The target is a bacterial acylphosphatase: MAERRCWFVSGRVQGVWFRECTRREAERLGGLTGWVKNLPDGRVQVLAEGATDRLDALRLFLGEGPDLAAVERVMEASPPTTAGLEGFRVTG

The starting nanobody, numbered sequentially along its chain, is: QVQLQESGGGLVQPGGSLRLSCAASGDVLSILALGWYRQSPGKQRELVATINVVTGRVHVYSVKGRFTISRENAKNAWYLQMNSLKPEDTGVYYCHAELKLAPDSWGQGTQVTVSS

Predicted structure:
Amino acid sequence: MAERRCWFVSGRVQGVWFRECTRREAERLGGLTGWVKNLPDGRVQVLAEGATDRLDALRLFLGEGPDLAAVERVMEASPPTTAGLEGFRVTG
Amino acid sequence: QVQLQESGGGLVQPGGSLRLSCAASGDVLSILALGWYRQSPGKQRELVATINVVTGRVHVYSVKGRFTISRENAKNAWYLQMNSLKPEDTGVYYCHAELKLAPDSWGQGTQVTVSS
């Protein structure tokens, strides 16, 4: 069954390729749609939809981040109501 | 929006050098990080070198000091100096910009071929 989750990632996570690396990990895991974007407050927001095991794996990646990042916190939040998710994209 | 235009690719013998250039136009103040990726035949695009615009921090991947990235702020341009080139450096090189609140910008790519 597909599930939708939303995360906010805090730390040194902008300007360190976090968004592109997240997109690549979602593609590597497969079966995930959604997006990743920067927020004006310095955080990164991730929306993902897919099977629970794929979402769990993506969540583990978010806590680690790419080499240049320093992740301090990953907070799960209610997912926004967005229709028409196609692929996994860097949106902002 | 930011547009990126590469130049400087070509054919070179092993041990030779090339300098790739990338010129940015448009909303250049939105750039957070800039750099270069490459794609070898049959492989995924990989990050080669980057400059964080806010901190000035430079990072160069997996080329053991043979490549240097630099930036010319007045021209909104950055460069990849590639020395001691090897056949494994062959690929399409893309300049790349990570933008504040927009998707990343990519150049069209420039071919680098290192062969006898």

All structures and outcomes here are computed, not measured by experiment.

Does replacing the binder's Leu32 with Phe hurt binding? Yes, it is predicted to. Leu32, in CDR1, rests against the target's Gln14 and Gly15, and with Phe there the complex cannot be modelled reliably. A rigid ring may fit this loop less well than a branched side chain. The starting design remains the incumbent, the best so far.

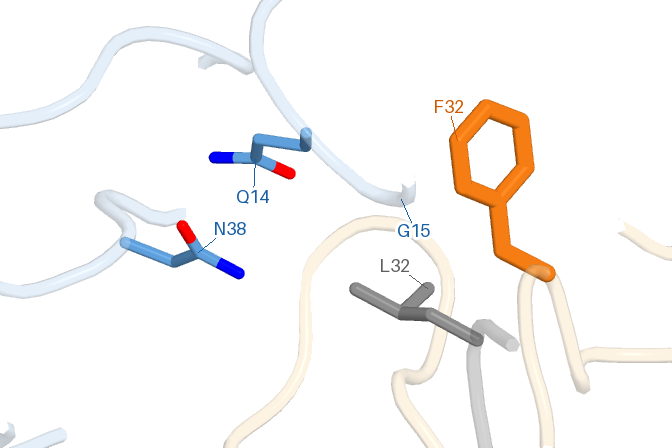
Leu32 to Phe beside the target's Gln14, Gly15 and Asn38, with the old side chain gray, the new one orange and target residues blue. Dashes in these pictures mark polar contacts in a single prediction; the text goes by what most predictions agree on, which may be fewer bonds.

Does Asp104 to Tyr make the binder stick better? Yes, predicted binding improves. This CDR3 aspartate forms a salt bridge with the target's Arg19 but also sits near the like charge of Glu20. Tyr gives up the bridge, hydrogen-bonds to Glu20 and lies against both Glu20 and Val90. Trading repulsion for close contact probably explains the gain. The binder's Thr50 and Glu98 also add contacts with the target's Trp17, and this variant becomes the incumbent.

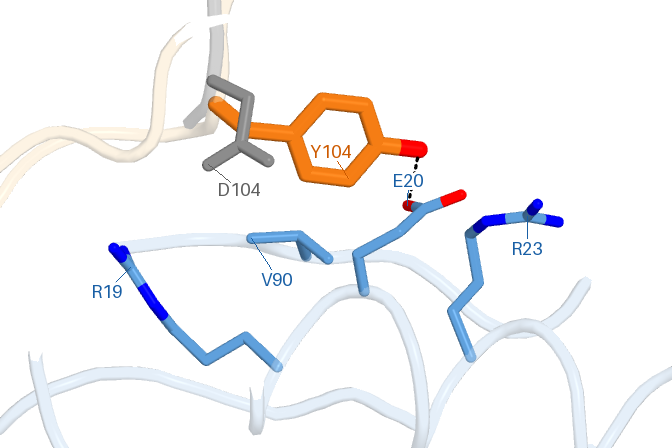
Asp104 to Tyr with the target's Arg19, Glu20, Arg23 and Val90.

Is the interaction likely to be reinforced by Tyr104 to Trp? No, it is likely undermined. Where Tyr engages the target's Glu20 and Val90, Trp leaves the binder's placement uncertain. Aromatic character alone seems insufficient, perhaps because the double ring is too broad or puts its hydrogen-bond donor elsewhere. Tyr stays.

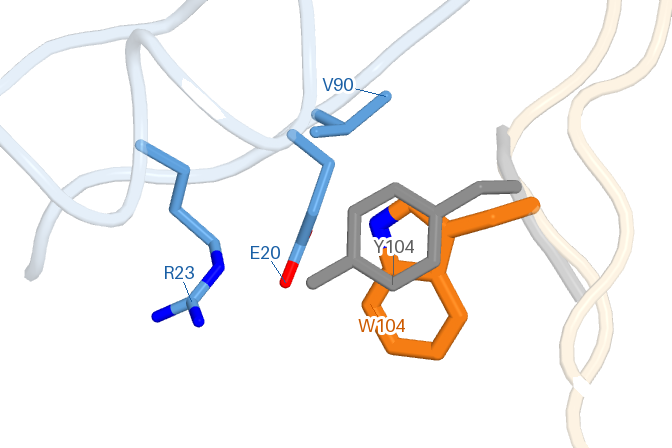
Tyr104 to Trp with the target's Glu20, Arg23 and Val90.

Is binding diminished in the Val58 to Lys variant? No, it is predicted to be about the same. Neither side chain at this CDR2 position makes lasting contact with the target, so the added charge apparently has nothing to act on. The incumbent keeps Val.

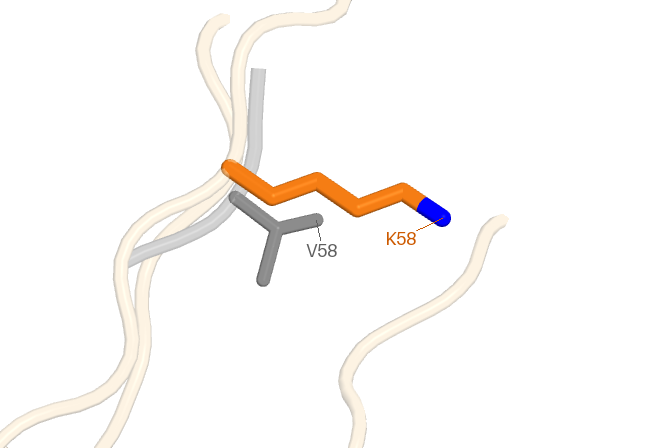
Val58 to Lys, with no target residue near enough to be drawn.

Can you tell me whether Leu34 to Asp affects binding? It doesn't appear to in the prediction. Leu34, in CDR1, only grazes the target's Trp17, and Asp makes no consistent contact. Around Trp17, the binder loses Ala33's packing and Thr50's hydrogen bond but gains packing from Tyr104, changes that may roughly cancel. The replacement is not kept.

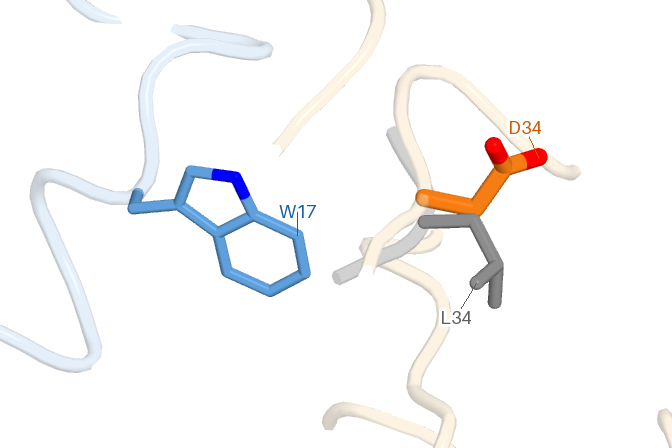
Leu34 to Asp near the target's Trp17.

Say we change Glu98 to Tyr: gain, loss, or no real change in binding? A large predicted loss. This CDR3 glutamate hydrogen-bonds to the target's backbone at Gly15, Val16 and Trp17, presses against Gly15 and Trp17, and forms a salt bridge with Arg19. A bulky, neutral ring probably cannot reproduce that network, and no dependable bound structure emerges. Glu stays.

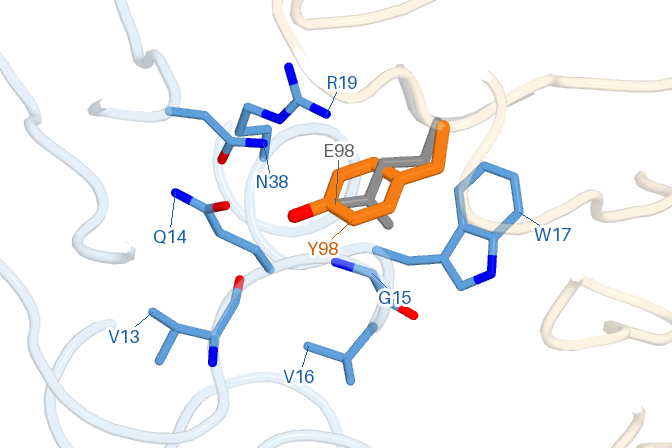
Glu98 to Tyr, laid onto the earlier design's pose, with the target's Gly15, Val16, Trp17 and Arg19.

Does Pro103 to Tyr hurt binding? Yes, badly, according to the prediction. Pro103 sits against the target's Thr91, while the Tyr variant has no well-defined position on the target. Proline restricts the backbone, so its value may lie in shaping CDR3 as much as in that contact. The incumbent is unchanged.

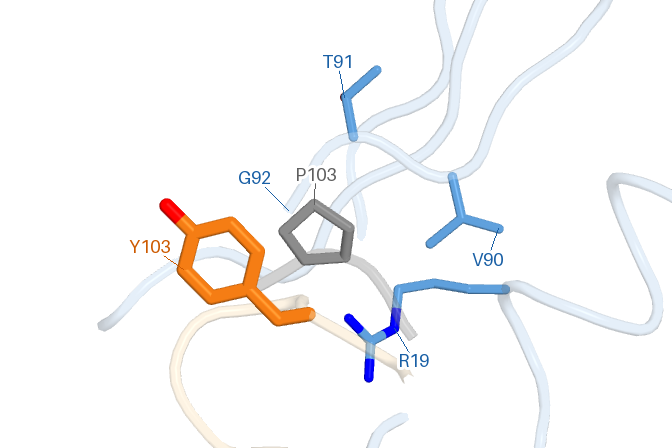
Pro103 to Tyr, laid onto the earlier design's pose, with the target's Arg19, Val90, Thr91 and Gly92.

Do Ala97 to Met and Lys100 to Tyr together make the binder stick better? Yes, predicted binding improves. Both are in CDR3. Met97 only brushes the target's Trp17, as Ala did, and Tyr100 keeps the backbone hydrogen bond that Lys made with Asn38. Elsewhere, the binder's framework Gln44 gains a hydrogen bond to the target's Arg24. The contacts at the replaced positions do not explain the gain, and neither replacement can be credited alone. Both enter the incumbent.

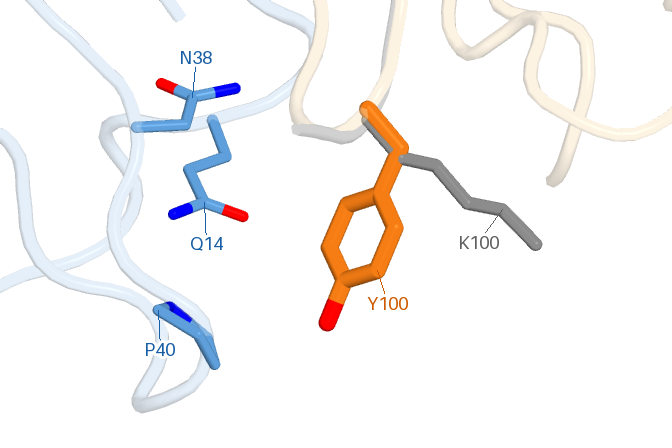
Lys100 to Tyr with the target's Gln14, Asn38 and Pro40.

Is the interaction likely to be reinforced by His96 to Val? Yes, the prediction is that it is greatly reinforced. Both residues, at the base of CDR3, lean on the target's Trp17. With Val, the binder's Tyr104 also settles against Trp17 and Arg19, although Gln44 loses a hydrogen bond to Arg24. A smaller, nonpolar side chain may suit the tryptophan ring while making room for Tyr104. This variant is the new incumbent.

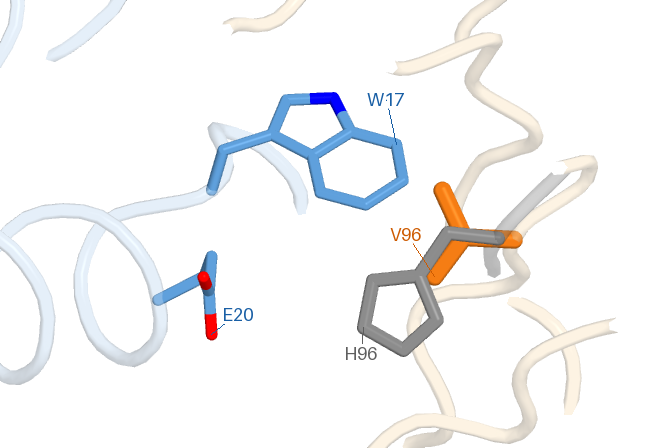
His96 to Val with the target's Trp17 and Glu20.

Is binding diminished in the Tyr104 to Ile variant? Yes, predicted binding falls sharply. Tyr104 now touches the target's Trp17, Arg19, Glu20 and Val90 and hydrogen-bonds to the backbone of Glu20. Ile keeps only the packing on Trp17 and Glu20, presumably because it is shorter and has no hydroxyl. Farther away, the binder's Gln44 loses its hold on Arg24, and its Tyr61 parts from Leu68. Tyr is retained.

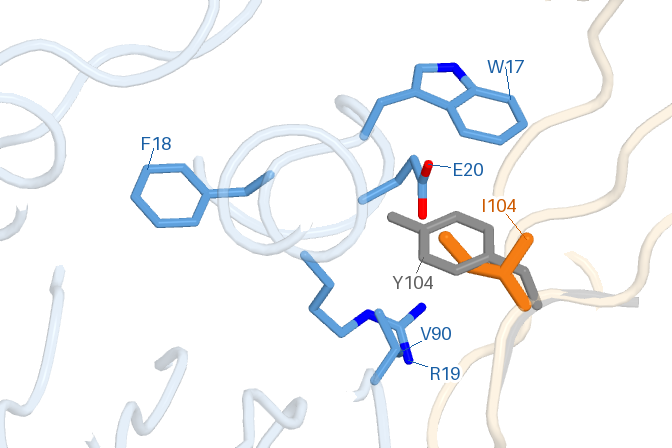
Tyr104 to Ile with the target's Trp17, Arg19, Glu20 and Val90.

Can you tell me whether Pro103 to Arg affects binding? It seems to: predicted binding weakens greatly. Proline's contact with the target's Thr91 gives way to a complex too uncertain to interpret. Since Tyr and Arg differ so much yet fare alike, the likely cause is something they share, either greater size or the loss of proline's rigidity. Pro stays.

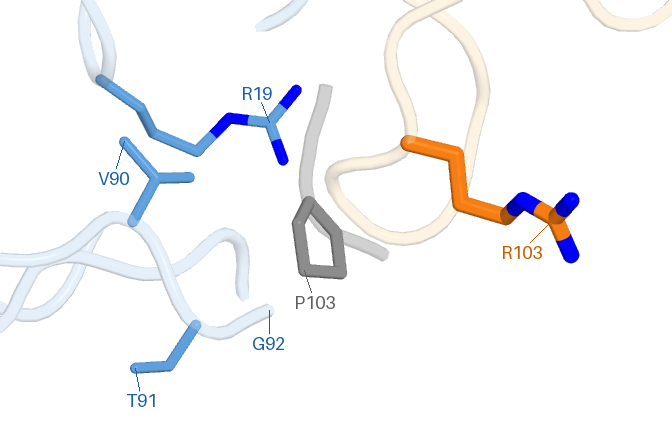
Pro103 to Arg with the target's Arg19, Val90, Thr91 and Gly92.

Say we change Gly35 to Tyr: gain, loss, or no real change? A large predicted loss. Gly35, at the end of CDR1, makes only glancing contact with the target's Trp17, and the Tyr variant cannot be placed with any certainty. Glycine's lack of a side chain probably leaves space for the tryptophan, so a light contact need not mean room to grow. The incumbent keeps Gly.

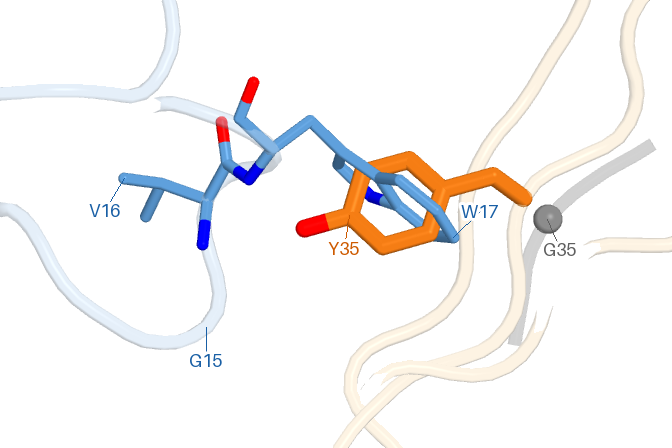
Gly35 to Tyr, laid onto the earlier design's pose, with the target's Gly15, Val16 and Trp17.

Does Leu99 to Asn hurt binding? No, predicted binding is essentially unchanged. This CDR3 residue hydrogen-bonds to the target's Arg19 through its own backbone, which Asn does just as Leu did. That probably explains why a polar side chain makes so little difference. The incumbent stands.

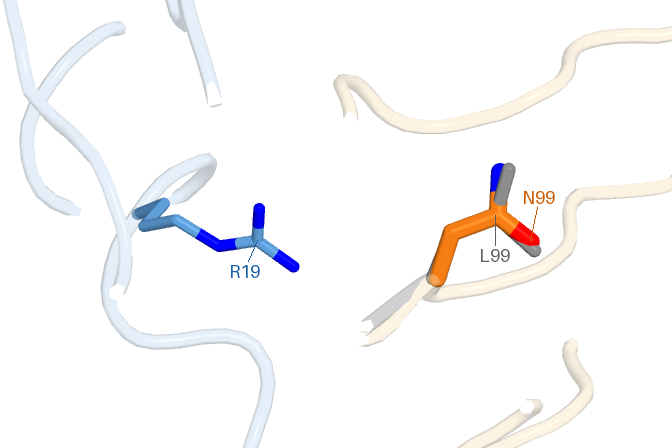
Leu99 to Asn near the target's Arg19.

Does Glu98 to Lys make the binder stick better? No, predicted binding is far worse, and no trustworthy complex is obtained. Glu accepts hydrogen bonds from the target's Gly15 to Trp17 backbone and pairs with Arg19. Lysine's charged amine cannot accept those bonds and would be expected to repel the arginine. Glu is retained.

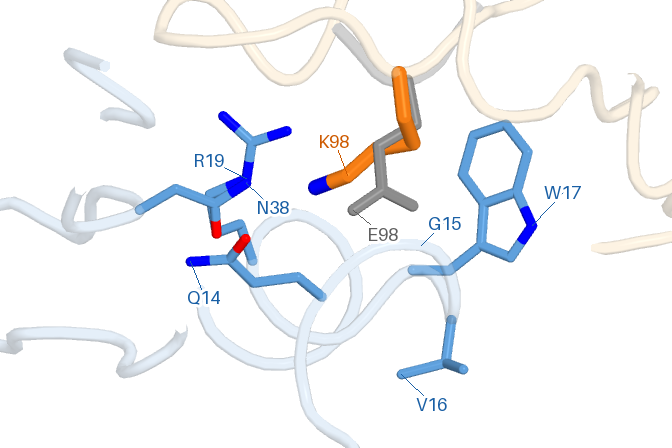
Glu98 to Lys, laid onto the earlier design's pose, with the target's Gly15, Val16, Trp17 and Arg19.

Is the interaction likely to be reinforced by Glu98 to Ile? No, it is likely to be severely undermined. Ile offers neither the hydrogen bonds to the target's loop nor the salt bridge to Arg19, and the binder's position is again unresolved. With aromatic, positive and aliphatic replacements all faring poorly, the missing carboxylate is the simplest explanation. The incumbent holds.

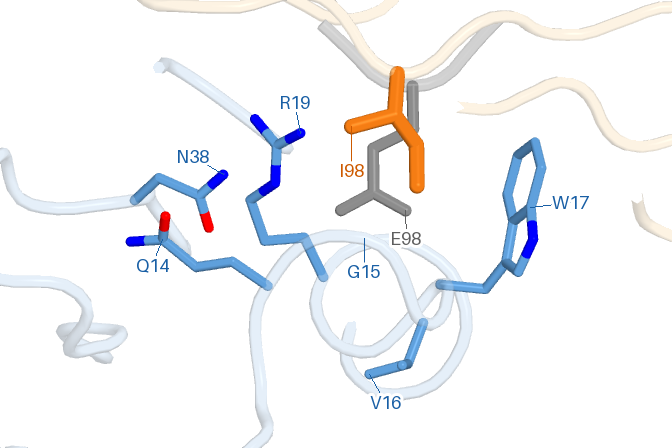
Glu98 to Ile, laid onto the earlier design's pose, with the target's Gly15, Val16, Trp17 and Arg19.

Is binding diminished in the Leu99 to Ile variant? No, it is predicted to stay roughly level. The backbone hydrogen bond to the target's Arg19 survives, as it does with Asn, supporting the idea that this position works through its main chain. With nothing gained, Leu stays.

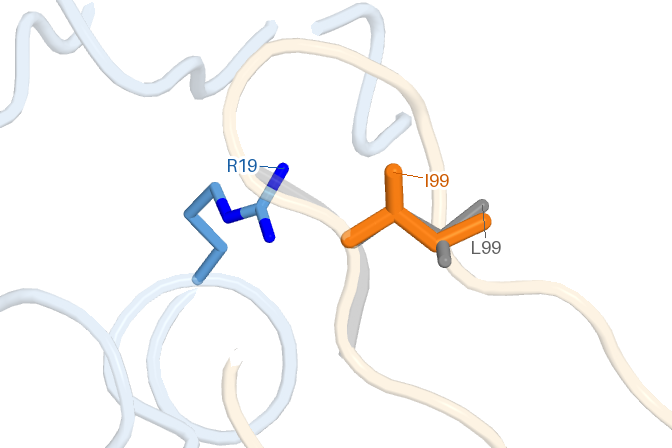
Leu99 to Ile near the target's Arg19.

Can you tell me whether Tyr104 to Leu affects binding? It seems to: predicted binding weakens. Leu still packs against the target's Trp17, Glu20 and Val90, but lacks tyrosine's contact with Arg19 and its hydrogen bond to Glu20. Reaching Val90 may be one reason it loses less than Ile does. The incumbent keeps Tyr.

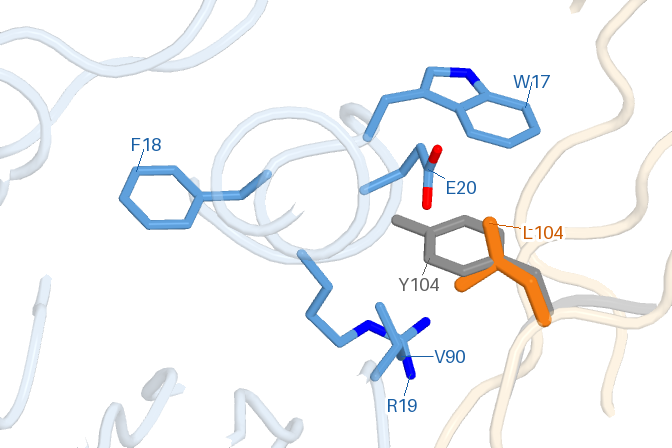
Tyr104 to Leu with the target's Trp17, Arg19, Glu20 and Val90.

Say we change both Gly35 to Pro and Glu98 to Pro: gain, loss, or no real change? A large predicted loss, with no credible bound arrangement. The pair removes the glycine beside the target's Trp17 and the carboxylate that holds its loop and Arg19, and either proline could distort the binder's backbone. Their effects cannot be separated, and neither is kept.

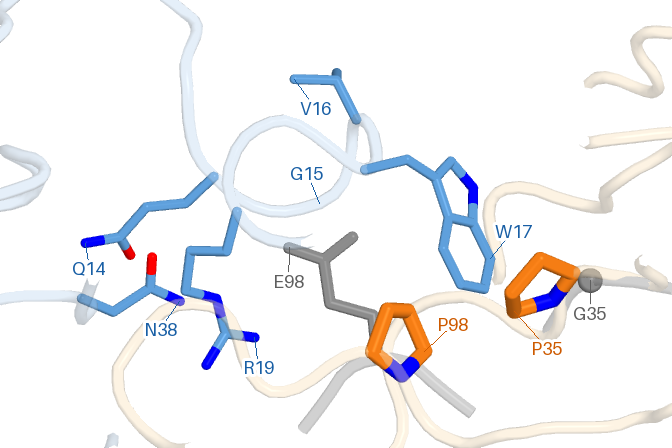
Gly35 to Pro and Glu98 to Pro, laid onto the earlier design's pose, with the target's Gly15, Val16, Trp17 and Arg19.

The best design overall carries His96 to Val, Ala97 to Met, Lys100 to Tyr and Asp104 to Tyr. It has a confidently modelled interface and is predicted to bind far better than the starting design.

Its sequence is: QVQLQESGGGLVQPGGSLRLSCAASGDVLSILALGWYRQSPGKQRELVATINVVTGRVHVYSVKGRFTISRENAKNAWYLQMNSLKPEDTGVYYCVMELYLAPYSWGQGTQVTVSS

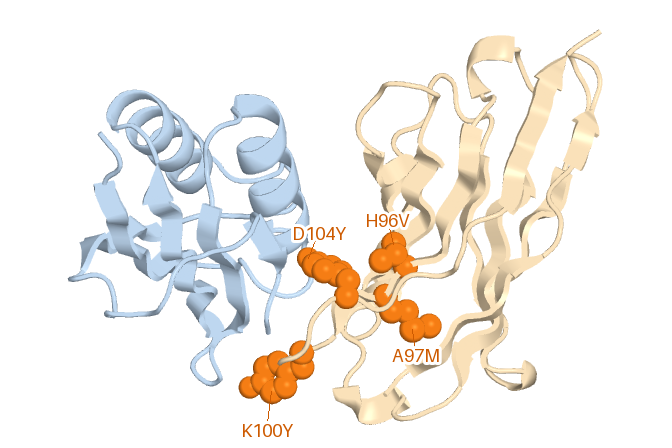
The whole final complex, with the target pale blue, the binder pale orange and the side chains that differ from the start as orange spheres.

Against this target, the predictions favor a binder that surrounds Trp17 and places a carboxylate against the Gly15 to Trp17 backbone and Arg19. The binder's Glu98 supplies that charge. Around the tryptophan, the preferred residues are a small, nonpolar Val at 96, Gly at 35, and Tyr at 104, whose ring and hydroxyl bridge Trp17, Arg19, Glu20 and Val90. The binder's Ala33, Tyr37, Leu47 and Thr50 complete the enclosure, though they are not varied here.

At the edges, the predictions favor keeping the binder's Leu32 against Gln14 and Gly15, and its Pro103 against Thr91. Met97 and Tyr100 are supported only as a pair. Positions 34, 58 and 99 tolerate the replacements tried without benefiting from them. The changes to avoid are losing the carboxylate at 98, putting bulky side chains at 32, 35 or 103, and exchanging Tyr104 for an acid next to the target's Glu20, a larger ring or a purely aliphatic side chain.